# Shaping a nanobody for the Act minimal PKS acyl carrier protein

This site on the Act minimal PKS acyl carrier protein, from Actinomycetes, poses a mixed chemical problem. Leucines and alanines form a nonpolar patch with glutamates close by. A binder has to cover the hydrocarbon while leaving those charges access to water or a polar partner.

Target sequence: MNITVDEIRRVIVASAGASESGVSDADFADTTFDALGYESLALMETATAIESEFGVLIPDELLFNARTPRELAELVRSAKEAAAA

Starting nanobody: EVQLLESGGGEVQPGGSLRLSCAASGFTFSKFLMSWYRQAPGKQREWVSIIISETLTFYAESVKGRFTISRDNAKNTLYLQMSSLRAEDTAVYYCARYNLAPDARNEDTQLYWGQGTLVTVKP

All structures and outcomes here are computed predictions, untested at the bench. Numbering is sequential along each chain and follows no antibody scheme. Mutations are always in the binder, and each variant is compared with the template, the best design so far.

## Variant 1: L33→V and F58→V

L33 in CDR1 rests on target A79, and F58 in CDR2 on target N65 and A66. What happens when both shrink to valine?

Result: Predicted affinity is far lower, with no reliable binding pose. The short valines may fail to reach these surfaces.

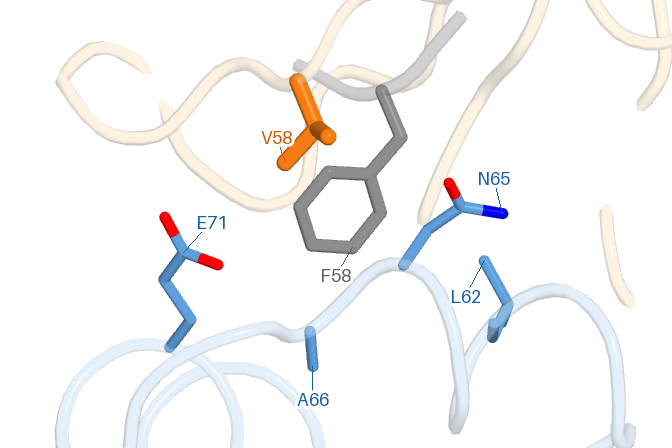
F58→V near target L62, N65, A66 and E71, with the old side chain gray, the new one orange and target residues blue. The close-ups each come from a single predicted structure, whose polar contacts are dashed; the text counts only contacts that most of the models share.

## Variant 2: L56→H, F58→L and A104→F

In CDR2, L56 lies against target E71 and E74, and F58 against target N65 and A66. A104 in CDR3 grazes target L57. How does moving the rings around fare?

Result: Predicted affinity decreases, and the pose is uncertain. Polar histidine may fit less well than leucine, but no mutation is isolated.

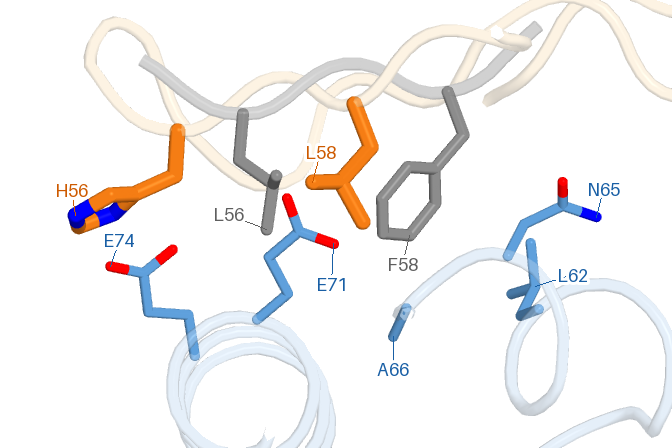
F58→L and L56→H near target N65, A66, E71 and E74.

## Variant 3: S53→N and F58→Q

S53 in CDR2 hydrogen-bonds to target E74, while F58 covers target N65 and A66. Do two amides suit these neighbors?

Result: The pair is expected to hurt binding greatly. No dependable pose emerges, though asparagine could misplace the hydrogen bond and glutamine offers less nonpolar surface.

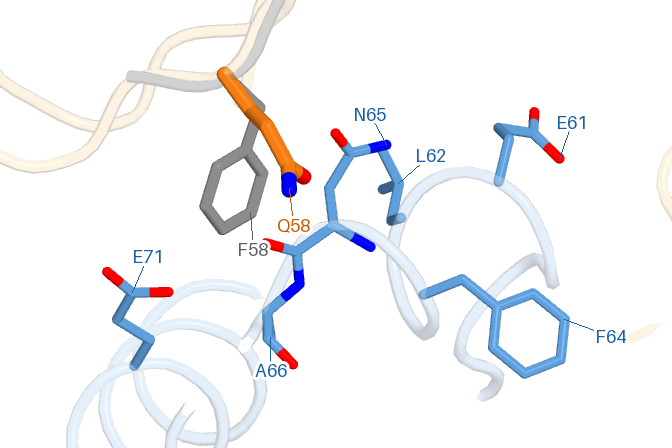
F58→Q, overlaid on the template's pose, near target L62, N65 and A66.

## Variant 4: A101→N, D103→Y and Q110→R

In CDR3, A101 skims target L57 and A83, Q110 skims target L57 and P59, and D103 has no steady partner. What do larger side chains do here?

Result: Predicted affinity is lower. The binder's placement is unsettled, so contacts cannot explain why.

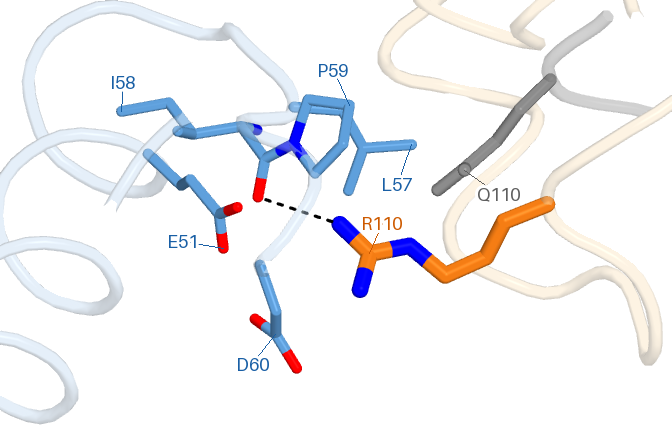
Q110→R near target E51, L57, P59 and D60.

## Variant 5: L100→S and R105→T

L100 in CDR3 touches target P59 and A79 and shares a backbone hydrogen bond with target L57. R105 also meets that leucine and forms a salt bridge with target E51. Can small hydroxyl side chains serve?

Result: Predicted affinity decreases sharply, without a trustworthy pose. Losing both nonpolar bulk and a positive charge is a plausible cause.

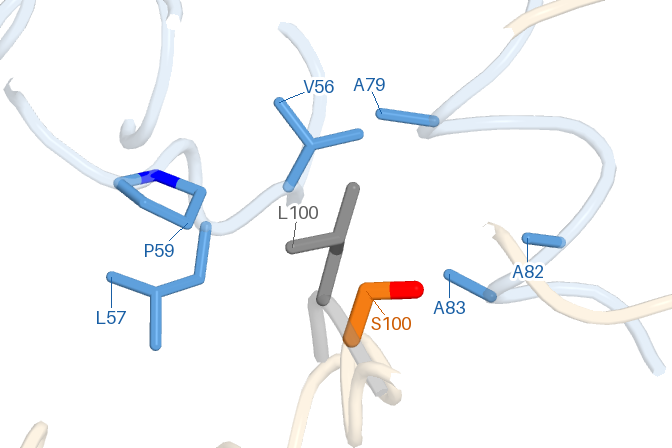
L100→S near target L57, P59 and A79.

## Variant 6: L56→H, L100→W and R105→W

L56 contacts target E71 and E74, L100 sits against target P59 and A79, and R105 pairs with target E51. What do three aromatic replacements bring?

Result: Predicted affinity is much lower, and new contacts are unresolved. Tryptophan cannot keep the salt bridge, and the histidine, shared with variant 2, may also cost something.

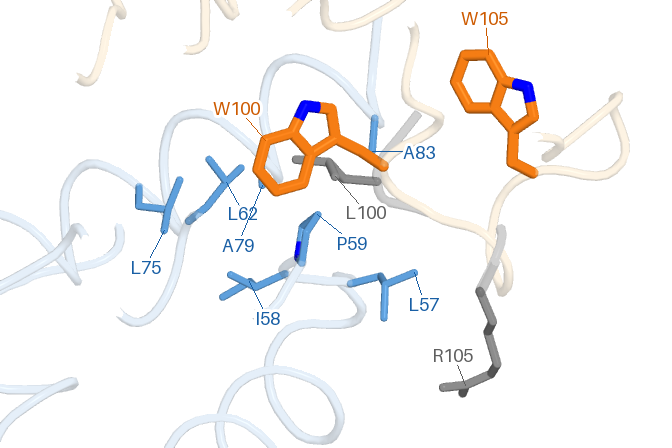
L100→W and R105→W near target L57, P59, L62 and A79.

## Variant 7: F58→L and A101→L

F58 lies on target N65 and A66, while A101 only brushes target L57 and A83. How does leucine do at both?

Result: Predicted affinity increases, and this variant becomes the template. Binder L58 retains contact with target N65, L101 settles on target A83, and framework W47 gains target L62. The longer side chain at 101 probably buries more nonpolar surface. F58→L also appears in variant 2, so its own contribution is unclear.

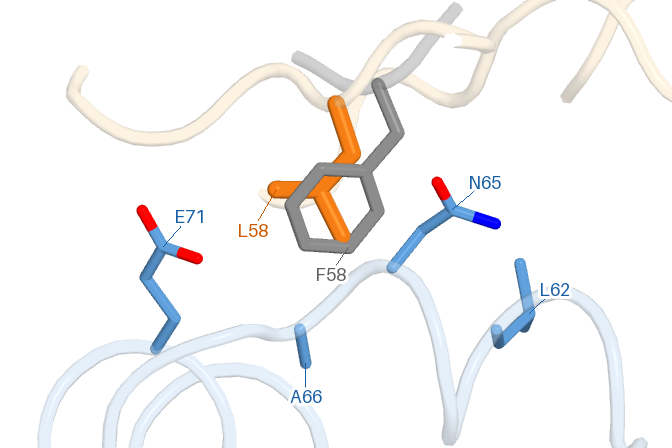
F58→L near target L62, N65 and A66.

## Variant 8: I52→Y, L56→Y and L101→H

I52 in CDR2 touches target E74 and L75, L56 touches target E71 and E74, and L101 meets target A83. How do rings compare with these aliphatic side chains?

Result: They are expected to hurt binding badly. The pose is unreliable, but two tyrosines could crowd the target helix.

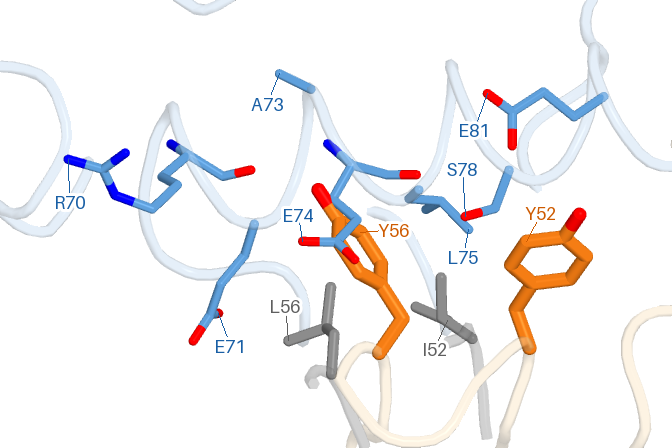
L56→Y and I52→Y, overlaid on the template's pose, near target E71, E74 and L75.

## Variant 9: K31→I, S53→W and L100→V

K31 in CDR1 reaches target A85, S53 bonds to target E74, and L100 contacts target L57, P59 and A79. What follows from three hydrophobic replacements?

Result: Predicted affinity decreases steeply, with no clear pose. Tryptophan removes serine's hydroxyl, and valine may leave space unfilled.

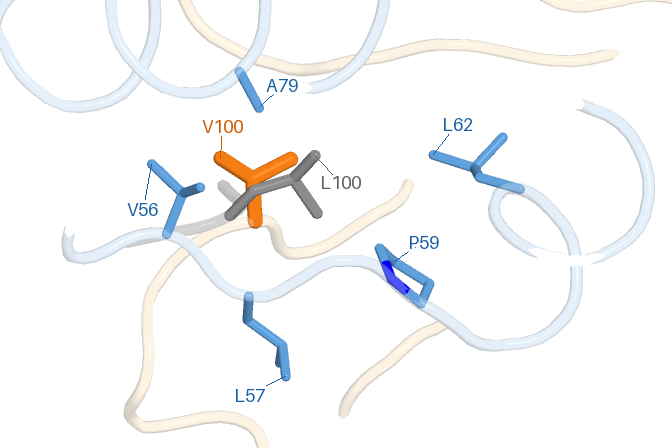
L100→V near target L57, P59 and A79.

## Variant 10: L33→I, Y59→E and L101→R

L33 meets target A79, Y59 in CDR2 grazes target N65, and L101 covers target A83. What do shifted branching and two new charges do?

Result: Predicted affinity is lower, and the arrangement is uncertain. Target A83 offers arginine no charge partner, which may contribute.

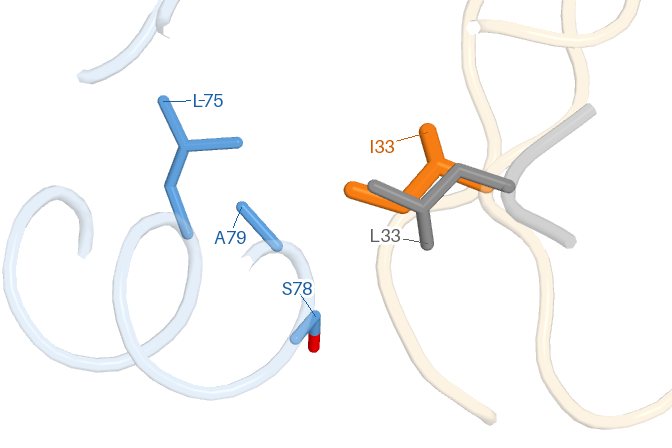
L33→I near target L75, S78 and A79.

## Variant 11: L33→F, L100→N and L101→I

L33 touches target A79, L100 touches target L57, P59 and A79, and L101 touches target A83. How does replacing all three leucines fare?

Result: The combination is expected to hurt binding. No firm pose is available, but an amide on the nonpolar patch is a possible liability.

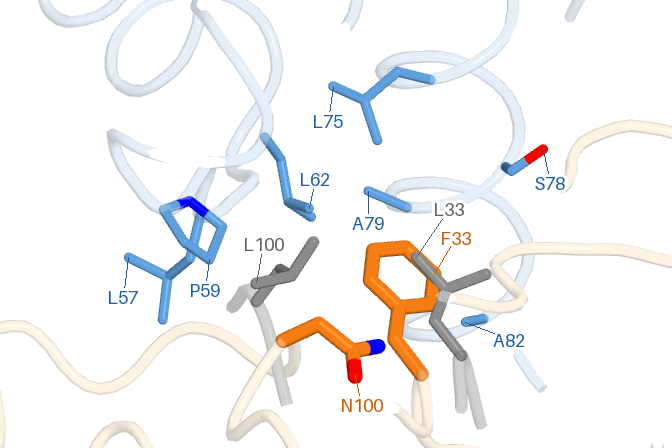
L33→F and L100→N near target L57, P59, L75 and A79.

## Variant 12: S53→Y, L101→Y and P102→Y

S53 bonds to target E74, L101 rests on target A83, and P102 in CDR3 lies against target G55. Does tyrosine suit these positions?

Result: Predicted affinity is far lower, with the pose in doubt. The rings may be too bulky, and losing proline could loosen CDR3.

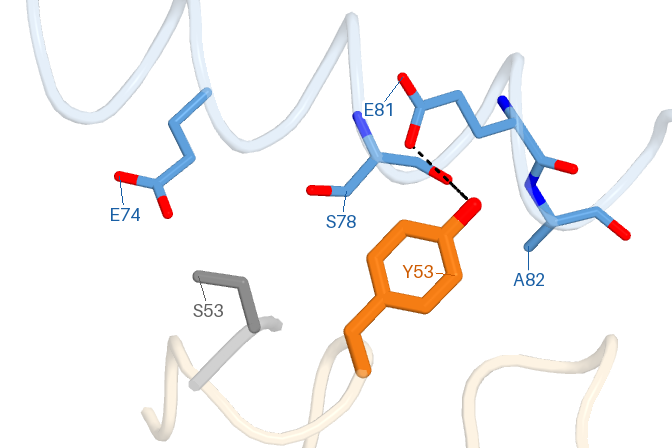
S53→Y near target E74, S78 and E81.

## Variant 13: F32→H, L100→W and T109→Y

F32 in CDR1 now just brushes target A82, L100 contacts target L57, P59 and A79, and T109 in CDR3 has no steady partner. What do these new rings change?

Result: Predicted affinity is much higher, and all three mutations enter the template. Binder W100 keeps the backbone bond to target L57 and spreads across target V56, I58, P59, L62 and A79. Binder H32 remains peripheral, and Y109 makes no lasting contact. Framework Y37 adds packing against target E61, while binder L33 and R105 lose theirs against target A79 and L57, respectively.

The broad indole covering the nonpolar patch is the likeliest explanation, though it is not tested alone. Variant 6 also carries it but lacks binder L56 and R105, suggesting that its surroundings matter.

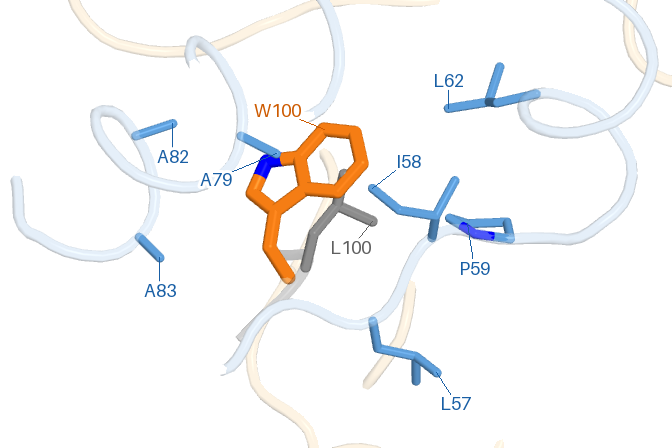
L100→W near target L57, I58, P59, L62 and A79.

## Variant 14: L33→I, I50→E and Y98→N

L33 now sits on target S78. I50 in CDR2 touches target L62, and Y98 in CDR3 touches target P59 and L62. How does this region respond to added polarity?

Result: Predicted affinity decreases greatly, and no reliable pose forms. Burying a charge beside target L62 while removing an aromatic ring is probably costly.

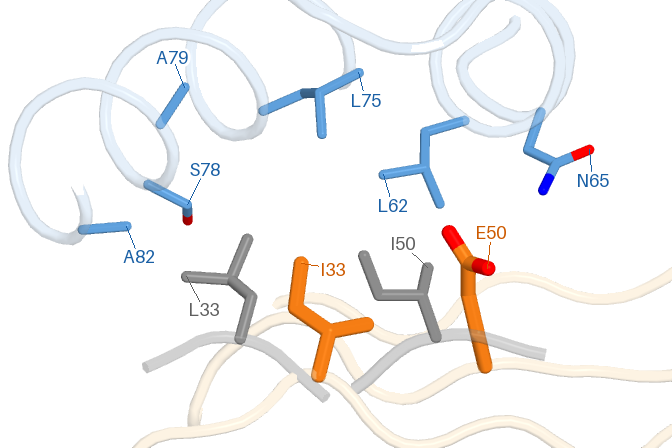
L33→I and I50→E near target L62, L75 and S78.

## Variant 15: I50→V, S53→G and Y98→F

I50 and Y98 both meet target L62, Y98 also meets target P59, and S53 bonds to target E74. What does trimming each do?

Result: Predicted affinity is much lower. Binder V50 and F98 keep those contacts, but G53 lacks the hydrogen bond and only grazes target S78. Binder I52 also loses target E74, and CDR3 contacts shift. A weaker hold on that glutamate may explain the decline.

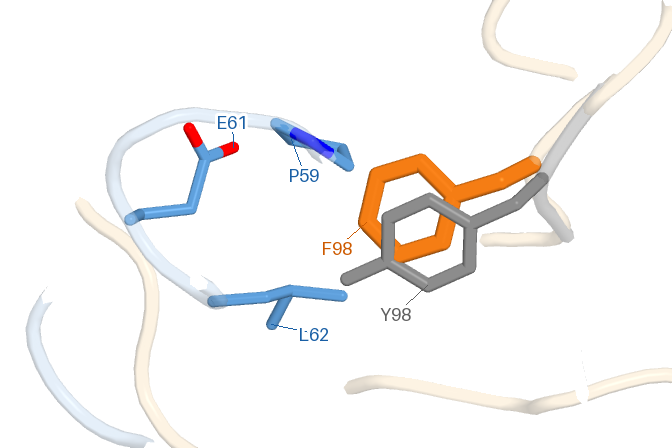
Y98→F near target P59, E61 and L62.

## Variant 16: S53→G, L58→Y and L111→N

S53 bonds to target E74, L58 now rests on target A66, and L111 in CDR3 has no steady partner. How do glycine, tyrosine and asparagine compare?

Result: Together they are expected to hurt binding severely, and the pose is unresolved. The missing serine hydroxyl is again a suspect.

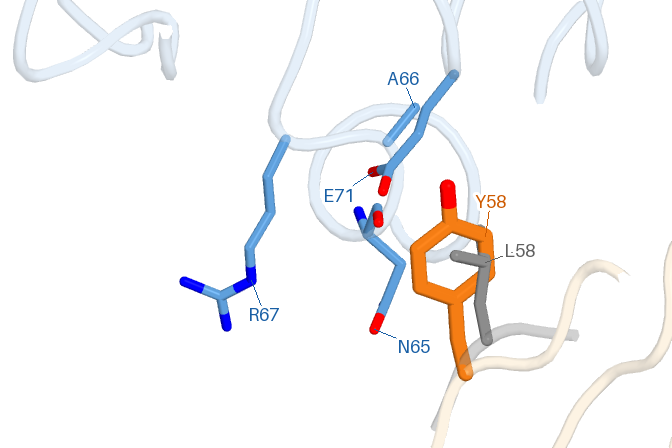
L58→Y near target N65, A66, R67 and E71.

## Variant 17: Q110→R and L111→G

Q110 lightly touches target L57, and L111 makes no consistent target contact. What happens when this end of CDR3 changes?

Result: Predicted affinity decreases sharply. Neither new residue engages the target steadily, and binder Y37 loses its packing against target E61. The contacts explain little of so large an effect, although glycine may make the loop too flexible.

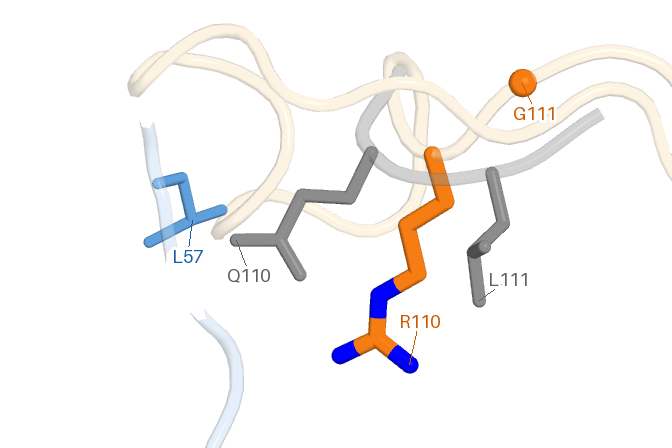
Q110→R and L111→G with target L57.

## Variant 18: L33→P, I52→V and N106→D

L33 lies on target S78, I52 on target E74 and L75, and N106 in CDR3 has no steady partner. What do two compact side chains and an acid bring?

Result: Predicted affinity increases, and the mutations are kept. Binder P33 and V52 retain those partners, while D106 still has none. Binder H32 gains packing against target A82 and S53 against target E74, although W100 loses target V56. The smaller side chains may let CDR1 and CDR2 sit closer to the helix, but no single mutation can be credited.

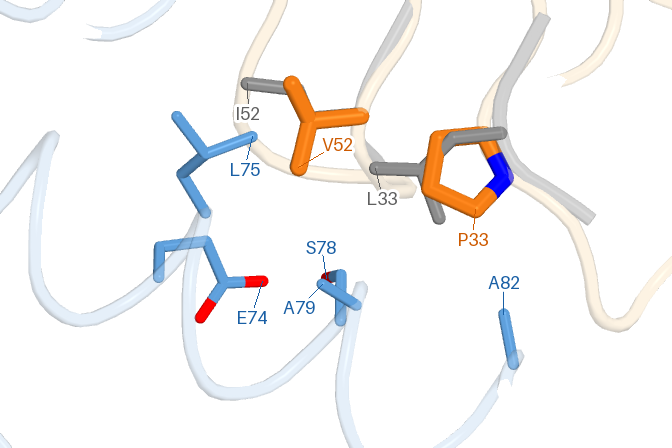
I52→V and L33→P near target E74, L75 and S78.

## What this target wants from a binder

Variant 18 is the best design overall, with a confidently modelled interface and far higher predicted affinity than the start. It carries F32→H, L33→P, I52→V, F58→L, L100→W, A101→L, N106→D and T109→Y.

Final sequence: EVQLLESGGGEVQPGGSLRLSCAASGFTFSKHPMSWYRQAPGKQREWVSIIVSETLTLYAESVKGRFTISRDNAKNTLYLQMSSLRAEDTAVYYCARYNWLPDARDEDYQLYWGQGTLVTVKP

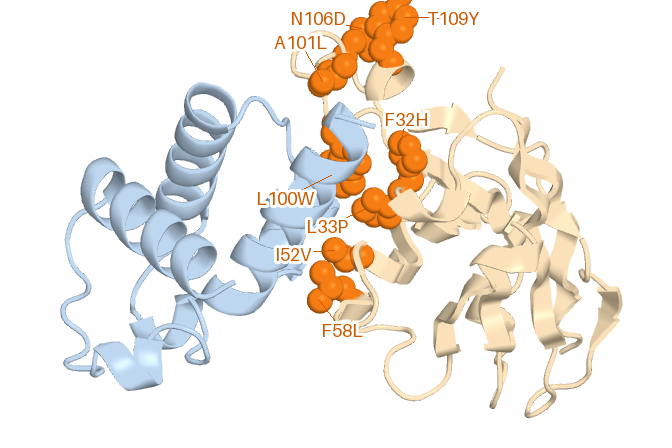
The final complex, with the target pale blue, the binder pale orange and side chains that differ from the start as orange spheres.

The predictions favor a broad nonpolar center. Binder W100 covers target I58, P59, L62, L75 and A79 while its backbone bonds to target L57. An aliphatic residue at binder position 50 and aromatics at 47 and 98 also gather on target L62. Along the target helix and nearby loops, modest nonpolar side chains are favored: binder P33, V52, L56, L58, L101 and P102.

Around that center, the favored design gives glutamates polar partners: binder S53 for target E74, Y37 for target E61 and R105 for target E51. Every variant that replaces S53 or R105 has much lower predicted affinity.

Because mutations always come in groups, the cautions are inferences. The predictions disfavor removing those polar partners, placing small or polar residues at binder position 100, adding charge at 50, introducing rings at 52, 53 or 56, and disturbing 110 and 111, even though those two scarcely meet the target.